Mutations in a minibinder against a Gfo/Idh/MocA family oxidoreductase

A glutamate stands out at this site on the target, a Gfo/Idh/MocA family oxidoreductase, placing a negative charge beside a broad patch of isoleucine, leucine and valine. A 63-residue minibinder lays its second helix across that patch, flanked by its first and third. All structures and outcomes here are computed predictions, untested by experiment.

Target sequence: MANIGLIGTGTIGSGVIKILKKNSDLIRKRAGVEINLKKVCDVKLENAKKLGIGKENLTTDYNDILNDKEIDIVVELIGGYEPAKTIILKAMQKGKHVVSANKAVIAKFGPELFEAAQKNKVNFYFEAAVGGCIPILNALQGNYQAERINA

Starting binder sequence: MEEELEREFDELEEKYPDDVIRPFMIIFDLIKVFEKMKKKEFDFADLLEAIIELMKEEEKENQ

The predicted pose of the binder on its target:
Amino acid sequence: MANIGLIGTGTIGSGVIKILKKNSDLIRKRAGVEINLKKVCDVKLENAKKLGIGKENLTTDYNDILNDKEIDIVVELIGGYEPAKTIILKAMQKGKHVVSANKAVIAKFGPELFEAAQKNKVNFYFEAAVGGCIPILNALQGNYQAERINA
Amino acid sequence: MEEELEREFDELEEKYPDDVIRPFMIIFDLIKVFEKMKKKEFDFADLLEAIIELMKEEEKENQ
């Protein structure tokens, strides 16, 4: 079971929540993973509440995710440079893996973020930021080991 | 079989806008992280098939 802290409930974040709630059985059967959405963070909680996220799993302070020792993976869906960069770096420093769809922060600060992931021995994946192209996925399996570097 | 799955994924990707596709790519990345955490081996073809199946299930519910 993987415990997830999701930060950002815009279009992409809401989509992730919907898929996880509707397809947990399929994901478990086909991929052999149980994904637990433990905490959801946004400055506005209306979208997450409408999607059925209970009050105990909601926060407006991303530090509640970063400081939760049971959260293994942070999903960053805020966009922009800050606070997204700070969140990613702090998550890595606390030993959490990071998944992001943030083209801007990766394009500008990618090398720094990759170095931090390696230093802290965590994984940093961002296929959603690069558009999900299958040729890119195949290259990542073979030639882009640095983007999947072990910590 | 992997070539057929790649073609099928590309067709789905072309059919839908980015904001529909990108949540599935987040799920894809989460599964890859889980593999690393649990030392669980996964097959790229199995993962791709799972994502395609998720996209198709969402398509049925939205019709």

Each step mutates the reference, meaning the best binder so far.

Step 1. L54Y replaces a third-helix leucine resting on target N23, L26 and I27. With this mutation, the target is predicted to find the binder a looser partner. Tyrosine only grazes target K22 and N23, and binder E53 loses its salt bridge to target R30, suggesting that the ring unsettles this helix.

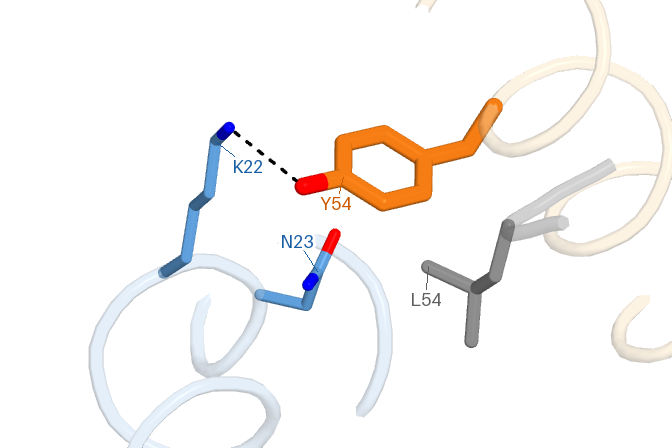
L54Y near target K22 and N23, with the old binder overlaid on the new pose (old side chain gray, new orange, target residues blue). In every panel, a dashed line is a polar contact in that particular model; the description keeps to bonds found in a majority of the models.

Step 2. R22L and L30W alter the central helix, where the arginine touches target I12 and hydrogen-bonds to the A101 and A128 backbone, and the leucine meets target I35 and I73. The result is likely a far poorer binder. No reliable pose emerges; lost hydrogen bonds or crowding by tryptophan could be responsible.

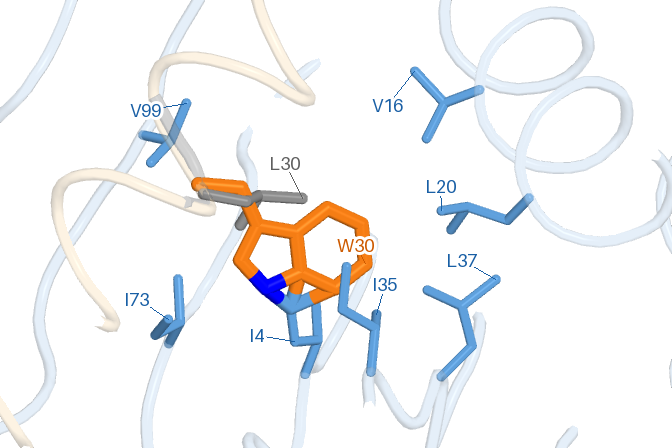
L30W among target I4, I35, I73 and V99.

Step 3. F28L removes an aromatic ring lying against target E127. The variant is predicted to underperform the reference. Leucine scarcely reaches the glutamate, so a longer, flatter side chain probably covers it better.

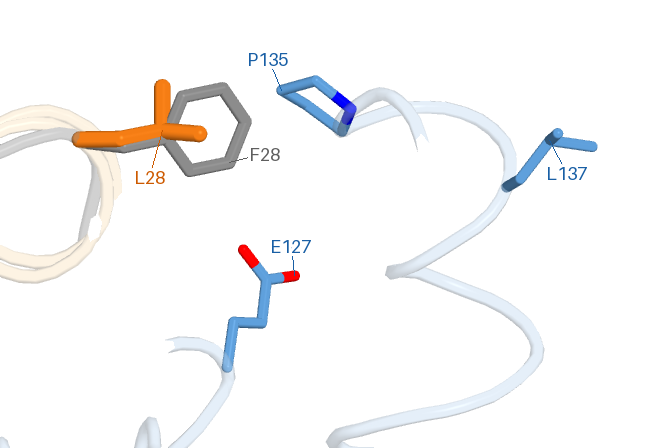
F28L with target E127, P135 and L137.

Step 4. L30I reshapes the leucine on target I35 and I73, while E53D shortens a glutamate touching target L26 and pairing with R30. Predicted binding holds steady, and the starting design remains the reference. Isoleucine meets target I35 and V75, and aspartate keeps the salt bridge, apparently preserving the necessary chemistry.

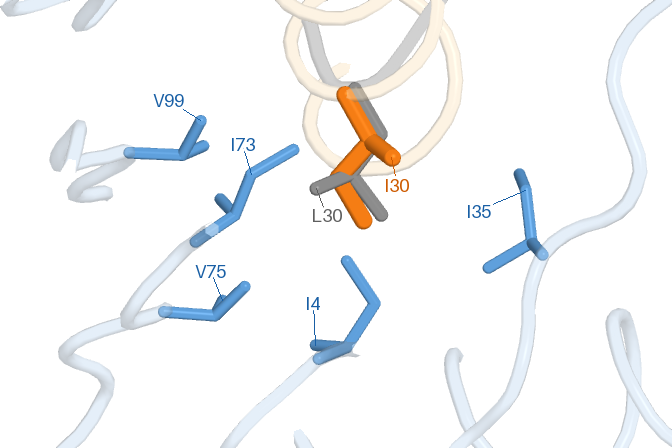
L30I with target I35, I73 and V75.

Step 5. P23A replaces a proline on target I12, G15 and V16, and F44Y a phenylalanine on target L137 and N138. The target is expected to find this a tighter partner, and both mutations enter the reference. Alanine retains target G15 and V16, tyrosine brushes I134, and binder D19 gains a hydrogen bond to target T11. Alanine may seat the helix better, though neither mutation is tested alone.

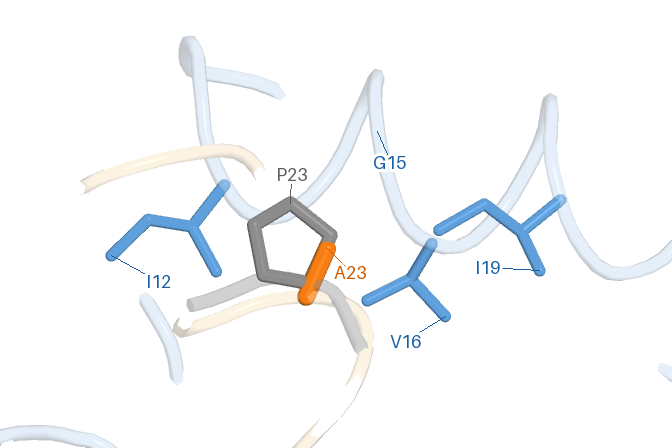
P23A with target I12, G15 and V16.

Step 6. A23S changes that alanine on target G15 and V16, and I27H an isoleucine on target I19 and L20. Together they likely make a much poorer binder. Serine hydrogen-bonds to the target I12 backbone and histidine keeps the isoleucine's partners, but hydrogen bonds to target T11 and F126 disappear. Burying polar groups against this greasy surface is probably costly.

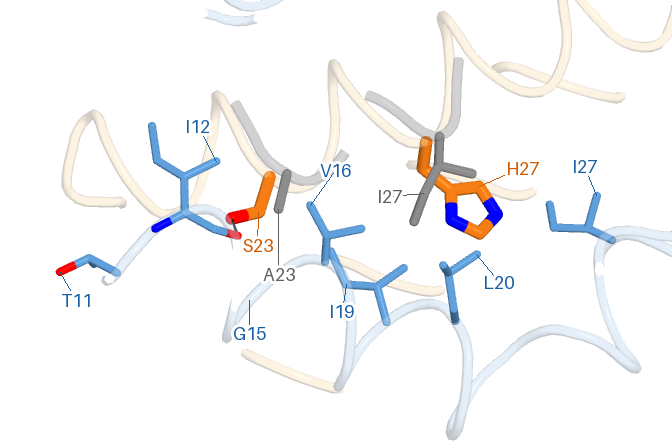
A23S and I27H with target I12, G15, I19 and L20.

Step 7. F24L exchanges a central-helix phenylalanine resting on target I19. In the prediction, it falls behind the reference. Leucine still touches that residue, but binder D19 loses its hydrogen bond to target T11 and binder R22 its packing on target A128. The ring may help position this end of the helix.

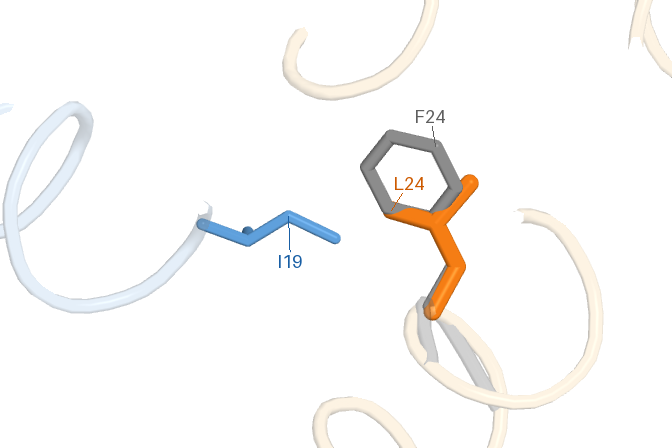
F24L beside target I19.

Step 8. M25Y enlarges a methionine on target E127 and A128, while I31V trims an isoleucine on target A31 and V33. Modelled binding deteriorates. Both positions keep their partners and tyrosine adds target G131 and I134, although binder E53 loses its packing against target R30. These contacts offer no clear explanation.

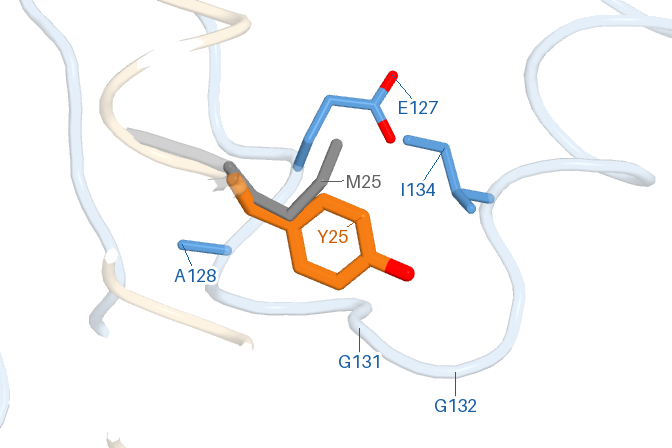
M25Y with target E127, A128, G131 and I134.

Step 9. F28Y adds a hydroxyl to the ring on target E127, and A50L extends an alanine that hardly reaches target R30. The target should, by prediction, find this a tighter partner, and both are carried forward. Tyrosine stays on the glutamate, while leucine lies against target L26 and R30. Fuller hydrophobic packing and a more polar ring beside the charge could each contribute.

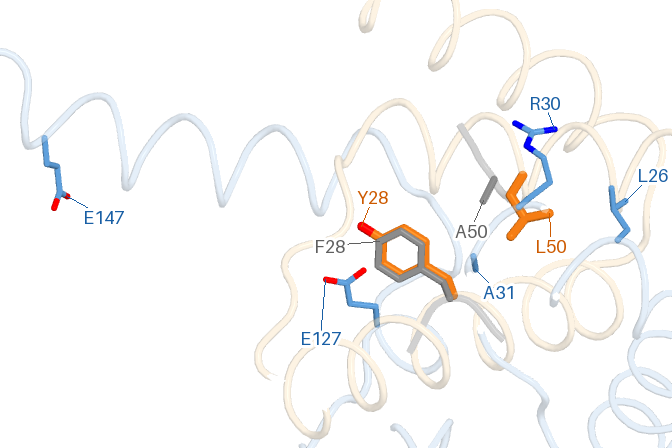
F28Y and A50L with target L26, R30 and E127.

Step 10. F34A removes a ring touching target A2 and V33, late in the central helix. This is likely a better binder, and it becomes the reference. Alanine keeps target V33, and among other shifts binder I27 reaches target V16 and binder L30 trades target I35 for V75. Less bulk plausibly lets the helix settle more comfortably.

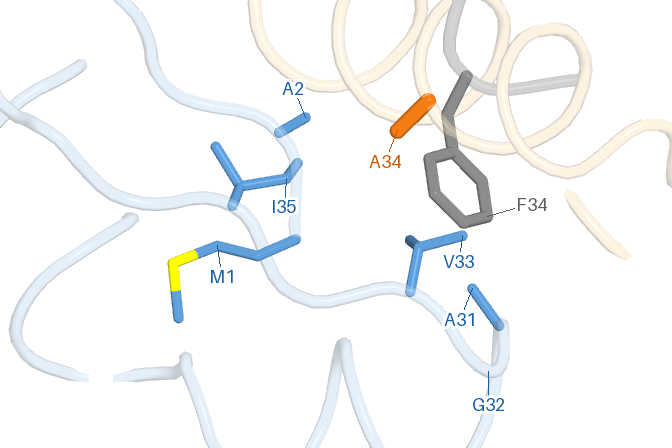
F34A with target A2, V33 and I35.

Step 11. F9L changes a first-helix contact with target I134. D29Q accompanies it, replacing an aspartate that touches target V99, Y125 and E127 and hydrogen-bonds to the F126 and E127 backbone. The pair is computed to underperform the reference. Leucine meets target I134 and P135, but glutamine keeps only Y125. Those backbone bonds may be worth more than relief from charge repulsion.

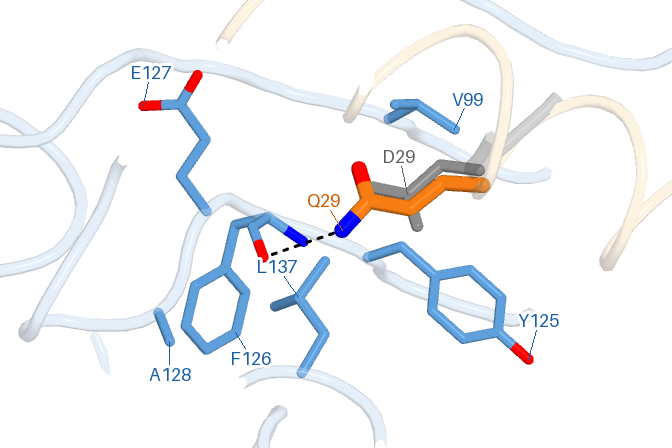
D29Q with target V99, Y125, F126 and E127.

Step 12. I27M replaces an isoleucine on target V16, I19 and L20, and L50W the leucine on target L26 and R30. Predicted binding deteriorates sharply. Both new residues reach target I27, but methionine loses V16, and binder E53 loses its salt bridge. The longer side chains may displace the helices.

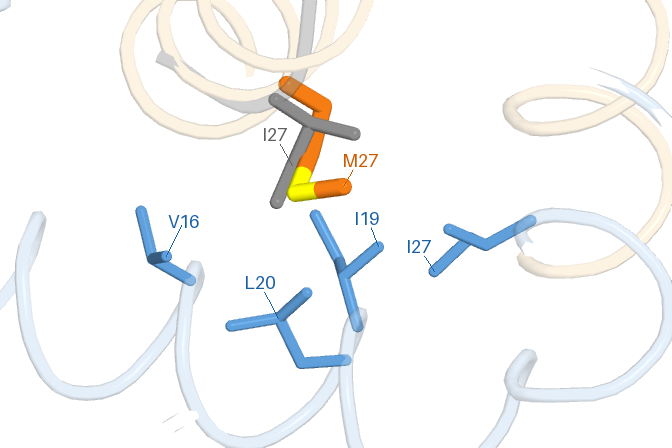
I27M with target V16, I19, L20 and I27.

Step 13. I26K and I31K replace two isoleucines, the first enclosed by target V16, V75, L77, V99 and A128, the second touching target I27. The target is expected to find this a far looser partner. The binder cannot be placed with confidence, probably because lysine's charge is expensive to bury among hydrocarbon side chains.

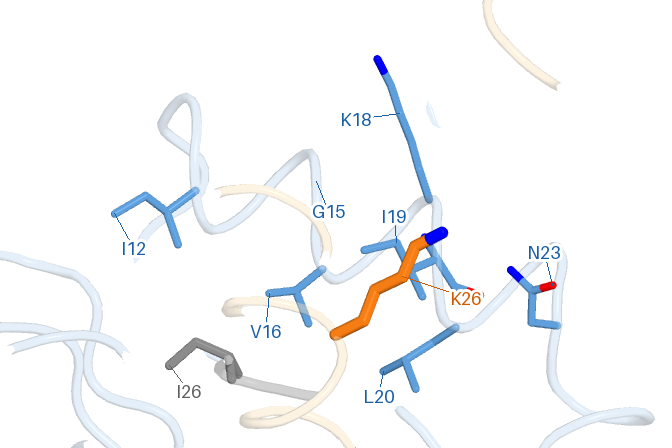
I26K, overlaid on the earlier design's pose, with target I12, V16, I19 and L20.

Step 14. K40N changes a loop lysine hydrogen-bonded to the target A31 backbone, while L50W again replaces the leucine on target L26 and R30. The binder is likely poorer than the reference. Asparagine makes no lasting contact, and tryptophan adds target I27 as neighboring packing shifts. The milder decline than in step 12 hints that I27M carries its own cost, although L50W is never isolated.

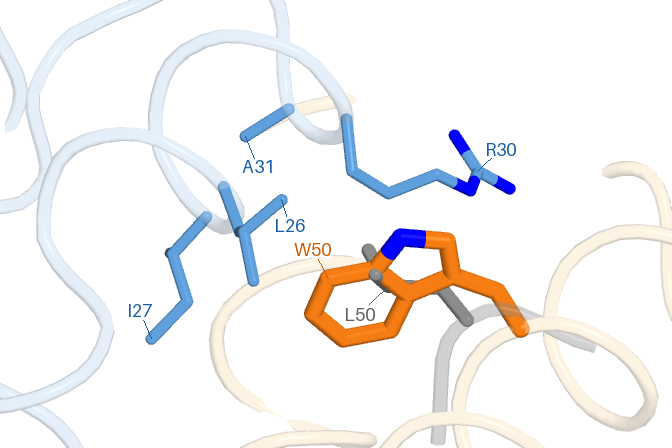
L50W with target L26, I27, R30 and A31.

Step 15. F9I alters the phenylalanine on target I134, and R22W an arginine lying on target I12 and A128, near the positive K103. The variant is predicted to trail the reference. Isoleucine keeps its partner, tryptophan meets target I12 and G132, and binder I26 loses target V75. A rigid indole may disturb central packing, though F9I could share the cost.

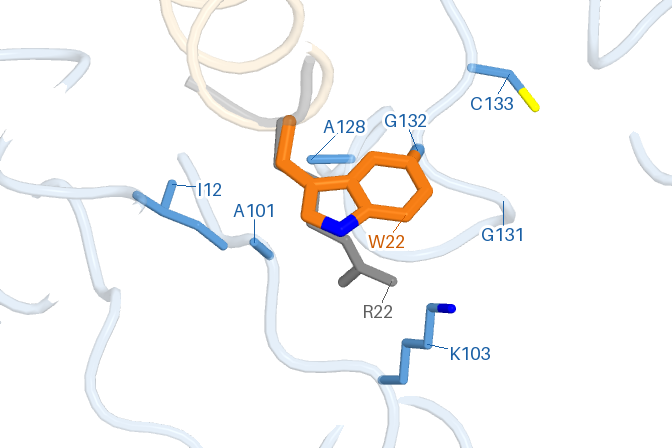
R22W with target I12, K103, A128 and G132.

Step 16. M25L swaps the methionine on target E127 and A128. Computed binding holds steady, and the reference is unchanged. Leucine keeps both contacts, suggesting that a medium-sized hydrophobic side chain suffices.

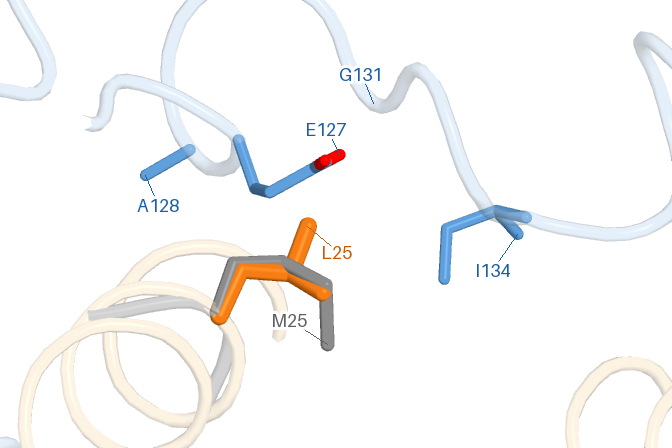
M25L with target E127 and A128.

Step 17. M25L changes the same methionine, now with E61D, which shortens a third-helix glutamate paired with target K22. The target is predicted to find this an equivalent partner, and neither mutation is kept. Leucine adds target P135 and aspartate retains the salt bridge, so charge seems to matter more than length at binder position 61.

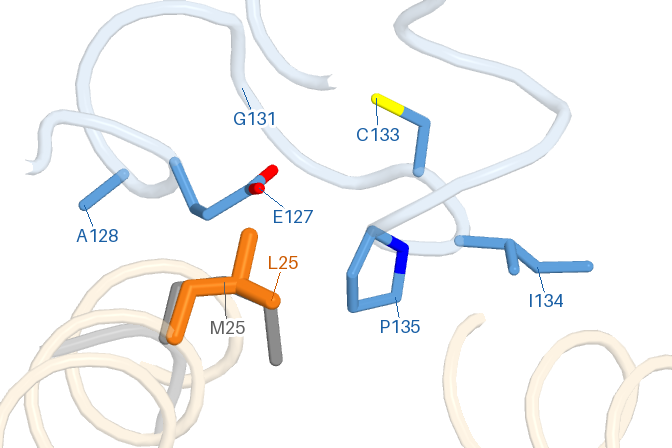
M25L with target E127, A128 and P135.

The best design is that of step 10, carrying P23A, F28Y, F34A, F44Y and A50L. It is predicted to bind far better than the start, with a confidently modelled interface.

Final binder sequence: MEEELEREFDELEEKYPDDVIRAFMIIYDLIKVAEKMKKKEFDYADLLELIIELMKEEEKENQ

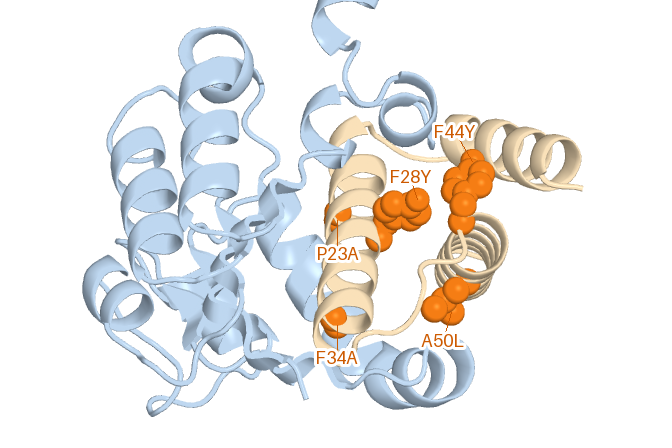
The final complex, with the target pale blue, the binder pale orange and side chains that differ from the start as orange spheres.

The predictions favor a central helix that presents branched hydrophobic residues at binder positions 26, 27 and 30 to the target's aliphatic patch. Around these, they favor aromatic rings at 24 and 28, methionine or leucine at 25, and alanine at 34 and possibly 23. Binder R22 and D29 appear worth keeping despite nearby like charges, although each is changed only alongside another mutation. On the third helix, the preferred designs have leucines at 50 and 54, with acids of either length at 53 and 61 facing target R30 and K22. The predictions discourage polar or charged replacements in the hydrophobic center, and designs with large aromatics at binder positions 22, 25, 30, 50 or 54.